Student: The target is Cell division cycle protein 27 homolog: MATKEELYDQALTHFGNNELETAVTAFNMLVEQYPNDVDGHIGLGHAYERMGRYDDAIEAIKKAIEVDPNDPLNYTSLSMCYQRKGMIQEAEDAMAKSHQLQTGT

The starting nanobody, numbered sequentially along its chain, is: QVQLVESGGGVVQPGRSLRLSCAASGFTLYVFLMGWYRQAPGKQRELVAYILSRDSRIRYADSVKGRFTISRDNSKNTMYLQMNSLKPEDTAVYYCARLFSEDLSEAYWGQGTQVTVSS

The two are predicted to dock like this:
């Protein structure tokens, strides 16, 4: 049985090699076994986004936000998905939230 | 125009150190998941390390844990990989990458810097 770290490293390796369905499989295994791992949810979201599955991507990224609502990357990632769907106002709102969180530190 | 430029590679003997740099332009490095990959001849790229905002989420491949350190200088928009106790199996072209981006083009990867560890 693969550890959390093994699944994540495998998923990112496949993602970096543009093997997106394999990356999604690995990220799905990760979030099924570790549902509070924000990295798994955000990775799944980006794998879906790169496949052009934008609604699936947004769903996964929103789960990452549920786990960690204070991480600016999650909102930057959400903004990117909205941009890909042509939802400009939503993208701007998400990016504004990301910037708000960055300046709070 | 997104651009990543790696530097700091070279030829070194086992046990020595190198520091790789990845200078980013056309985007703010801080808001993206950034990582280092390496590719030895005839092999698939493998993840070496990644870093997210403020060093709070850093992970390393098992083969480099305890030897390599990833870091970032946001004022210089530059990411670093400090490689200590180098081994022959670390020989590869090292790439920095902007992970999780909108575009799948090679602009998300640097050109690579060669690291060769040999007696």
């Amino acid at each position: 049985m693969a550890t959390k770290e093994e699944l994540y490293d495998q998923a990112l390796t496949h993602f970096g090699n543009n093997e997106l369905e394999t990356a999604v499989t690995a990220f799905n295994m990760l979030v099924e076994q570790y549902p509070n791992d924000v990295d798994g949810h955000i990775g799944l979201g980006h794998a879906y986004e790169r496949m052009g599955r934008y609604d699936d991507a947004i769903e996964a990224i929103k789960k990452a936000i549920e786990v960690d609502p204070n991480d600016p990357l999650n909102y930057t990632s959400l903004s990117m998905c909205y941009q890909r769907k042509g939802m400009i106002q939503e993208a701007e709102d998400a990016m504004a939230k990301s910037h708000q969180l960055q300046t709070g530190t | 125009q997104v651009q990543l430029v790696e530097s700091g590679g070279g030829v070194v003997q086992p046990g020595r150190s190198l520091r790789l740099s990845c200078a980013a332009s056309g985007f703010t490095l801080y808001v993206f998941l950034m990582g280092w990959y390496r590719q030895a001849p005839g092999k698939q790229r493998e993840l070496v390390a990644y870093i997210l905002s403020r060093d709070s989420r850093i992970r390393y491949a098992d083969s480099v844990k305890g030897r390599f350190t990833i870091s970032r200088d946001n004022s210089k928009n530059t990411m670093y990989l400090q490689m200590n106790s180098l081994k022959p199996e670390d020989t590869a072209v090292y790439y920095c990458a902007r992970l999780f981006s909108e575009d799948l083009s090679e602009a998300y990867w640097g050109q690579g810097t060669q690291v060769t560890v040999s007696s």

Tutor: All structures and outcomes here are computed predictions rather than measurements, so real binding may differ.

Student: What does Y30F/Y50L/D103N do in the first round?

Tutor: It ranks worse than the start. Originally, Tyr50 in the binder's CDR2 rests against target Tyr8 and Leu12, Asp103 grazes target Arg84, and Tyr30 has no steady partner. The variant cannot be placed confidently on the target. Leucine may cover that patch less well than an aromatic ring, but the three effects cannot be separated.

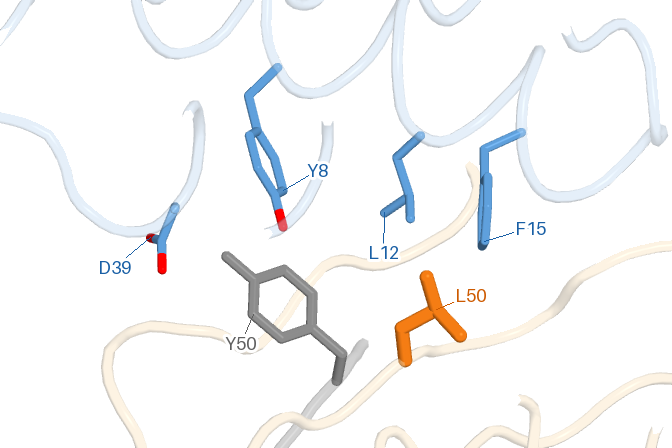
Y50L near target Tyr8, Leu12, Phe15 and Asp39, with the old side chain gray, the new one orange and target residues blue. In every panel, a dashed line is a polar contact in that particular model; some don't hold up in repeat predictions, and the text doesn't count them.

Student: What about F100S, in CDR3?

Tutor: It is predicted to destabilize the complex. Binder Phe100 lies against target Phe15, Gly43 and His46, and with serine no reliable pose emerges. A small polar side chain probably cannot replace the ring's broad nonpolar surface.

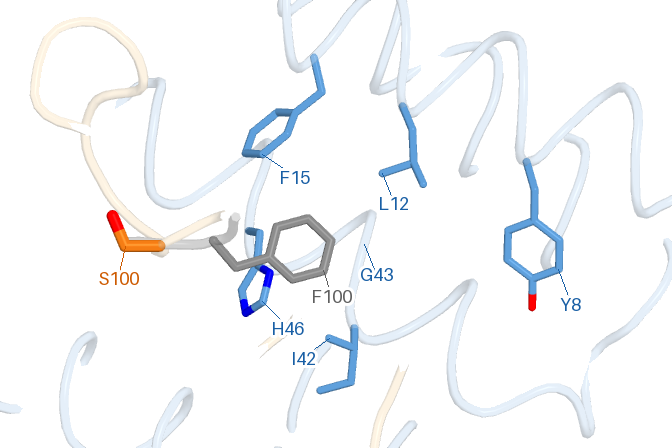
F100S beside target Phe15, Gly43 and His46.

Student: And L33M/R54Q/R57N?

Tutor: A weaker binder is expected. In the starting design, Leu33 brushes target Tyr8, Arg54 has no lasting contact, and Arg57 forms salt bridges with target Asp39 and Asp71. The variant's placement is uncertain. Removing the charge at 57 is a plausible cause, though this round doesn't isolate it.

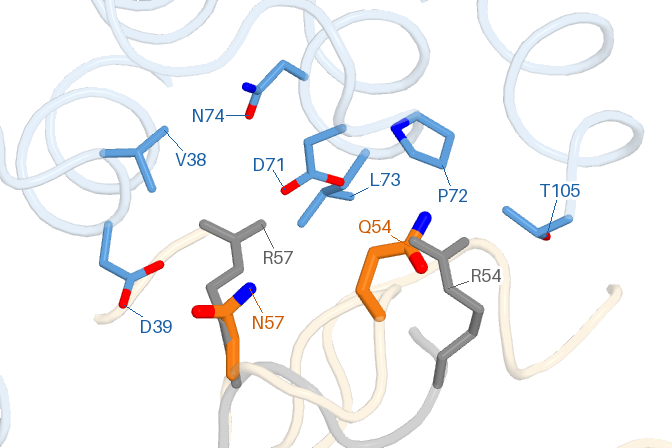
R54Q/R57N overlaid on the earlier pose, near target Asp39, Asp71 and Leu73.

Student: How does Y50R fare?

Tutor: It ranks worse, and its position on the target is unresolved. Arginine puts a flexible, charged group where the binder's ring meets target Tyr8 and Leu12, a largely nonpolar patch that probably suits tyrosine better.

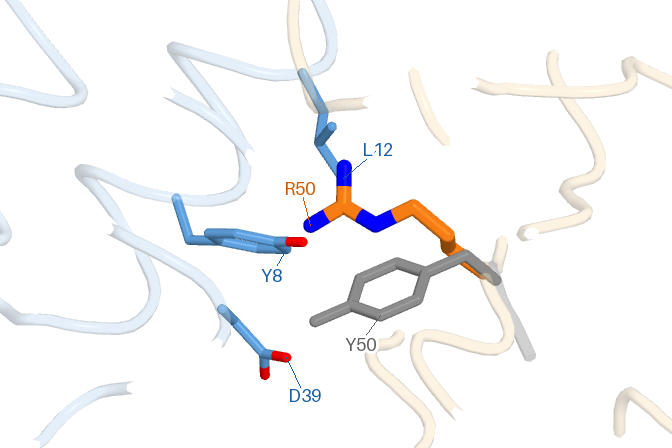
Y50R overlaid on the earlier pose, with target Tyr8, Leu12 and Asp39.

Student: What happens with R57Q alone?

Tutor: The complex is predicted to be less stable, with no dependable pose. Glutamine can form hydrogen bonds but lacks the charge that pairs binder Arg57 with target Asp39 and Asp71. That suggests the arginine is useful beside these acidic residues.

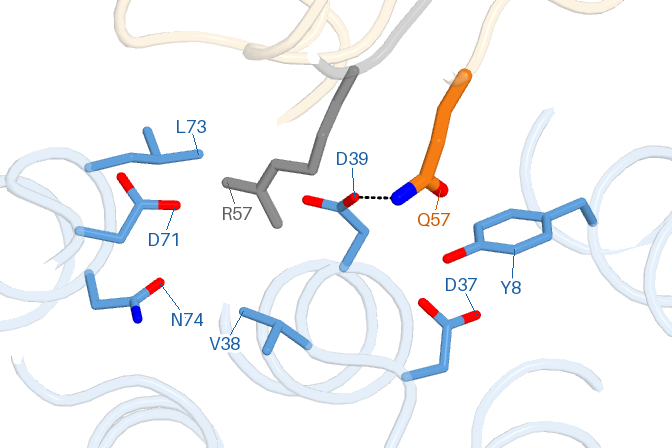
R57Q near target Asp37, Asp39 and Asp71.

Student: And R54G/R57N/F100N together?

Tutor: This also ranks worse. Binder Arg54 has no steady partner, but the other mutations remove both the charge facing target Asp39 and Asp71 and the ring against target Phe15, Gly43 and His46. The new contacts are uncertain, though the result agrees with the single mutations at 57 and 100.

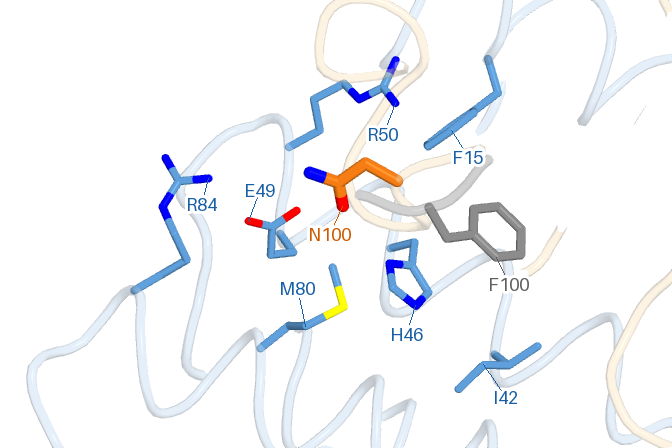
F100N overlaid on the earlier pose, near target Phe15, Ile42 and His46.

Student: What comes of R54H/R59K/S101N?

Tutor: It is expected to be a weaker binder, so the start remains the working design. There, Arg59 forms a salt bridge with target Asp39, Ser101 skims target His46 and Met80, and Arg54 is unengaged. Lysine keeps the charge with a shorter reach, which might matter, but without a trustworthy pose the cause stays open.

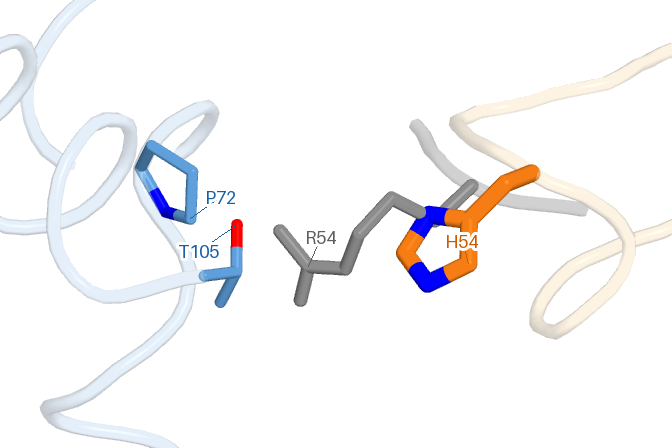
R54H overlaid on the earlier pose, with target Pro72 and Thr105.

Student: What does S101G do?

Tutor: The ranking is essentially unchanged, and the mutation isn't kept. Serine makes only glancing contact with target His46 and Met80, as glycine does with target His46 and Glu49. This CDR3 hydroxyl seems to contribute little here.

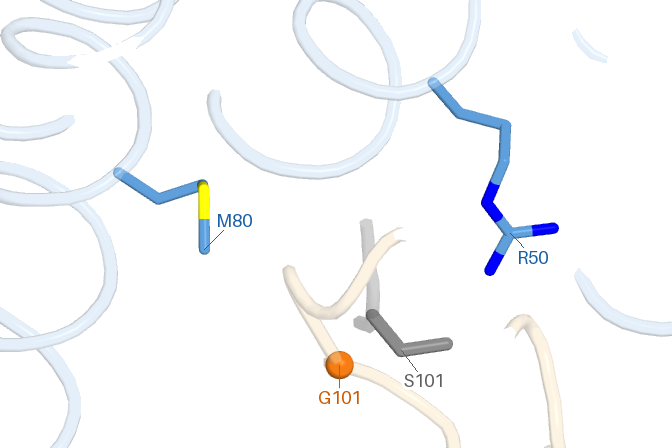
S101G with target Arg50 and Met80.

Student: How about E106D, in the same loop?

Tutor: It ranks better and becomes the working design. Aspartate keeps the negative charge on a shorter side chain, and neither residue holds a steady contact with the target. The pose shifts, and binder Leu52 now leans on target Tyr8. The benefit may be indirect, since contacts at 106 don't explain it.

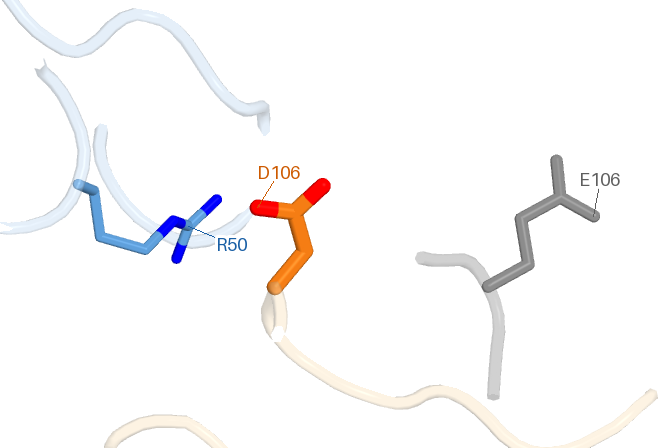
E106D near target Arg50, with the old binder overlaid on the new pose.

Student: From there, what does R57K/R59K/L104T do?

Tutor: It is predicted to destabilize the complex greatly. In the shifted pose, binder Arg57 pairs with target Asp39, while Arg59 lies along target Glu5 and forms a salt bridge with target Asp9. Binder Leu104 has no regular partner. The variant finds no convincing placement despite keeping both charges. Arginine's reach and flat, hydrogen-bonding tip may matter, although L104T could also contribute.

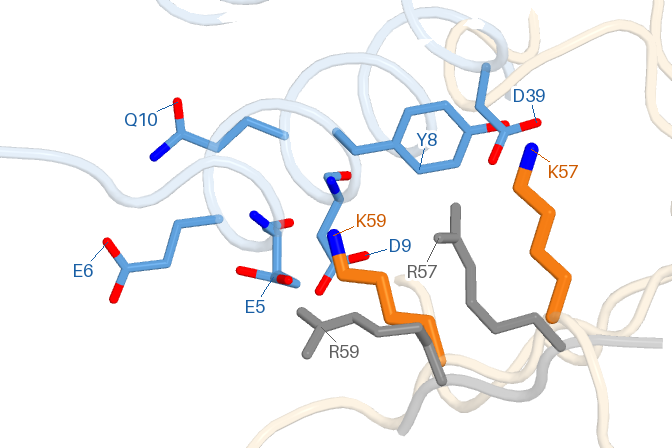
R57K/R59K overlaid on the earlier pose, near target Glu5, Asp9 and Asp39.

Student: And L52F/E102G/A107V?

Tutor: That ranks far better, and all three mutations join the working design. Phe52 keeps leucine's contact with target Tyr8 and also reaches target Asp39. Glu102 rests on target Met80, whereas glycine sits lightly against target His46, Leu73, Thr76, Ser77 and Met80. Val107 meets target Phe15, where alanine has no steady contact.

Binder Leu99 also gains contact with that phenylalanine, while binder Arg54 loses salt bridges it had acquired with target Asp39 and Asp71. Larger nonpolar side chains may fill gaps while glycine lets CDR3 settle against the helices, but no single mutation can take the credit.

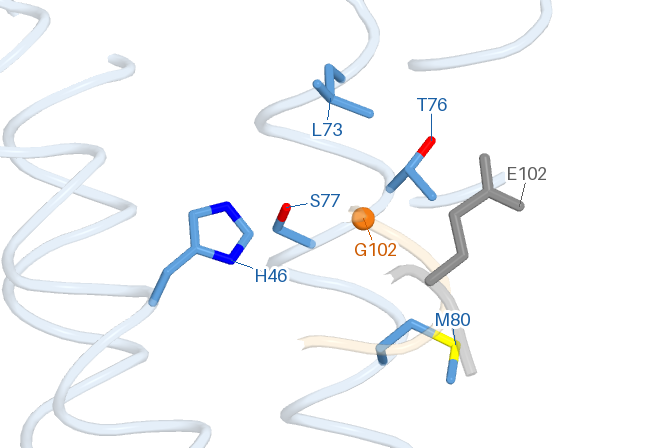
E102G among target His46, Leu73, Thr76, Ser77 and Met80.

Student: What is the effect of L104S?

Tutor: It is predicted to stabilize the complex and is carried forward. Leucine has no stable contact, while serine just reaches target His46 and Met80. Binder Tyr37 trades contact with target Gly16 for Thr13, binder Arg45 adds a hydrogen bond to target Asn17, and binder Arg54 meets target Leu73. Meanwhile, binder Gln44 loses its hydrogen bond to target Glu19, and Phe100 leaves target Leu12. A small polar residue may suit this loosely engaged spot, but the gain could lie in those wider adjustments.

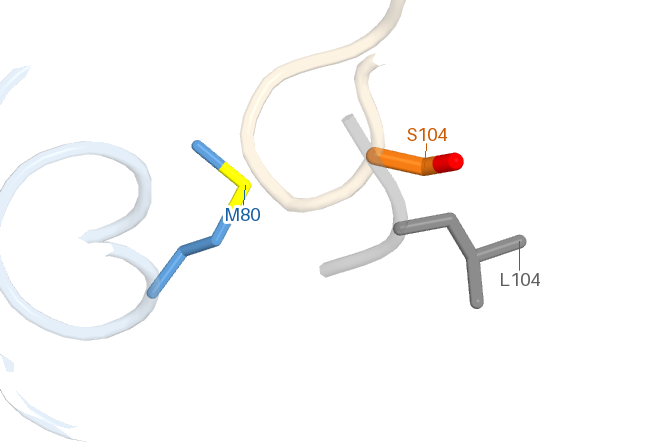
L104S beside target Met80.

Student: Where does D55S/L99G/S101G land?

Tutor: It is expected to be a far weaker binder. Gly99 loses leucine's contacts with target Leu12 and Phe15, and the backbone hydrogen bond from position 101 to target His46 fades to a light touch. Framework Tyr37 and Arg45 also lose hydrogen bonds to target Leu12 and Asn17, respectively.

The gains don't compensate, though they include a hydrogen bond from previously unengaged position 55 to target Asp39 and a salt bridge from Arg57 to target Asp37. Since S101G alone is neutral in an earlier design, losing leucine's nonpolar bulk is a likely cause, though two new glycines may also loosen the loop.

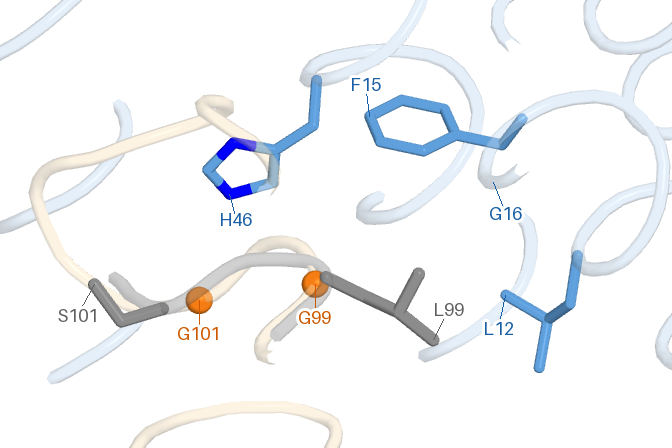
L99G/S101G with target Leu12, Phe15, Gly16 and His46.

Student: What about F32Y, in CDR1?

Tutor: It ranks about level with the working design, which keeps Phe32. Neither ring engages the target steadily, so the added hydroxyl apparently finds nothing there to bond with.

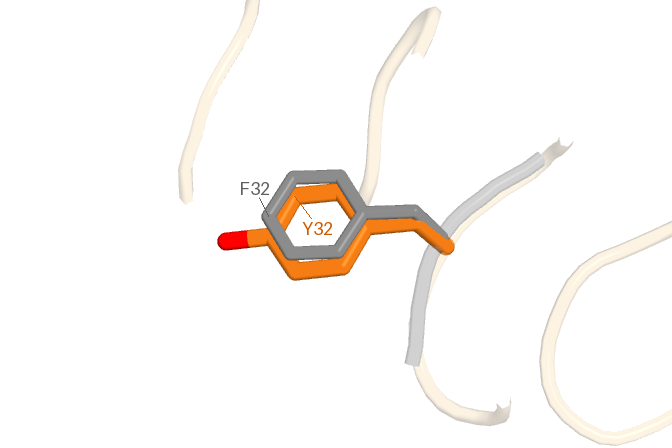
F32Y, with no target residue close enough to draw.

Student: How does S105E turn out?

Tutor: It ranks worse. Binder Ser105 hydrogen-bonds to target His46 and Glu49 and nestles against His46 and Arg50, while glutamate keeps none of these contacts. The changes at binder Tyr37, Gln44, Arg45, Arg54 and Phe100 seen with L104S also reverse. Glutamate is probably too long for this spot and may be repelled by target Glu49.

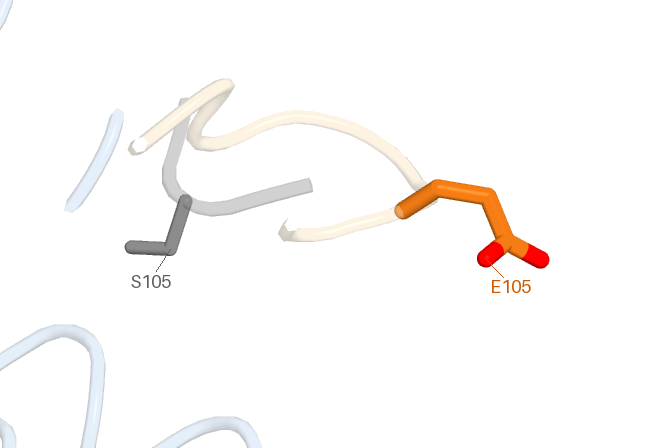
S105E with the old binder overlaid on the new pose and no target residue near enough to draw.

Student: And S56D, in CDR2?

Tutor: Predicted stability stays about the same, so Ser56 remains. Neither residue has a persistent target contact, which may be why the added charge is tolerated.

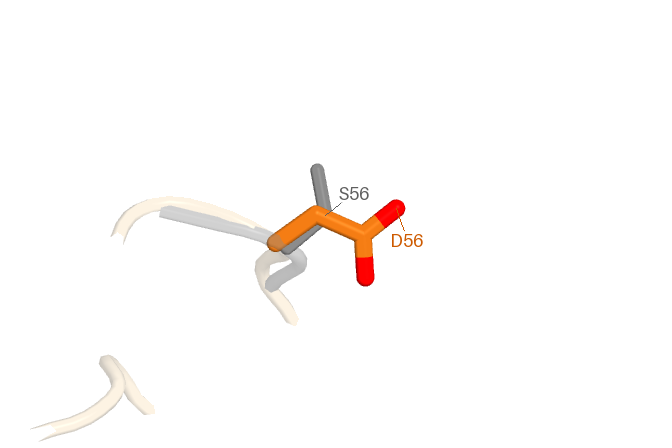
S56D, with no target residue within drawing range.

Student: Which design comes out best overall?

Tutor: The one carrying L52F/E102G/L104S/E106D/A107V ranks far better than the start and has a confidently predicted interface: QVQLVESGGGVVQPGRSLRLSCAASGFTLYVFLMGWYRQAPGKQRELVAYIFSRDSRIRYADSVKGRFTISRDNSKNTMYLQMNSLKPEDTAVYYCARLFSGDSSDVYWGQGTQVTVSS

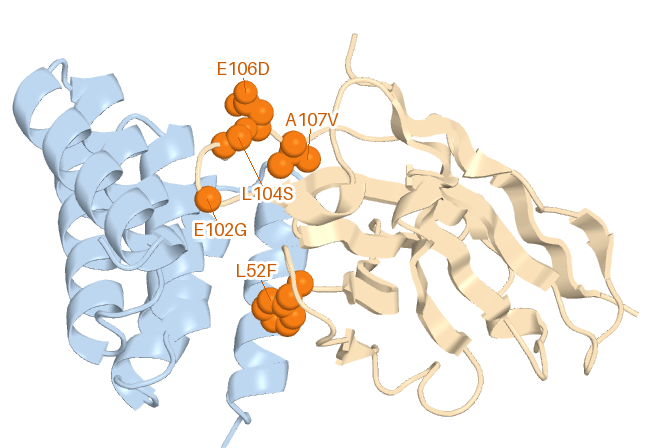
The whole final complex, with the target pale blue, the binder pale orange and side chains that differ from the start as orange spheres.

Student: So what does this target want from a binder?

Tutor: The predictions favor aromatic and nonpolar cover for target Tyr8, Leu12 and Phe15, supplied by binder Leu33, Leu47, Tyr50, Phe52, Leu99, Phe100 and Val107. They favor keeping arginine at 57, paired with target Asp39, and less certainly at 59, alongside target Glu5.

Elsewhere in CDR3 they favor small residues. The backbones of Ser101 and Gly102 hydrogen-bond to target His46 and Ser77, respectively, Ser105 bonds to target His46 and Glu49, and serine outranks leucine at 104. The framework takes part too, with Tyr37, Arg45 and Trp109 hydrogen-bonding to target Leu12, Asn17 and Gly16 in that order, though no round mutates them.

They disfavor replacing the rings at 50 and 100 with charged or small polar side chains, neutralizing 57, and putting glutamate at 105. On the evidence of combined mutations only, they also argue against glycine at 99 and lysines at 57 and 59.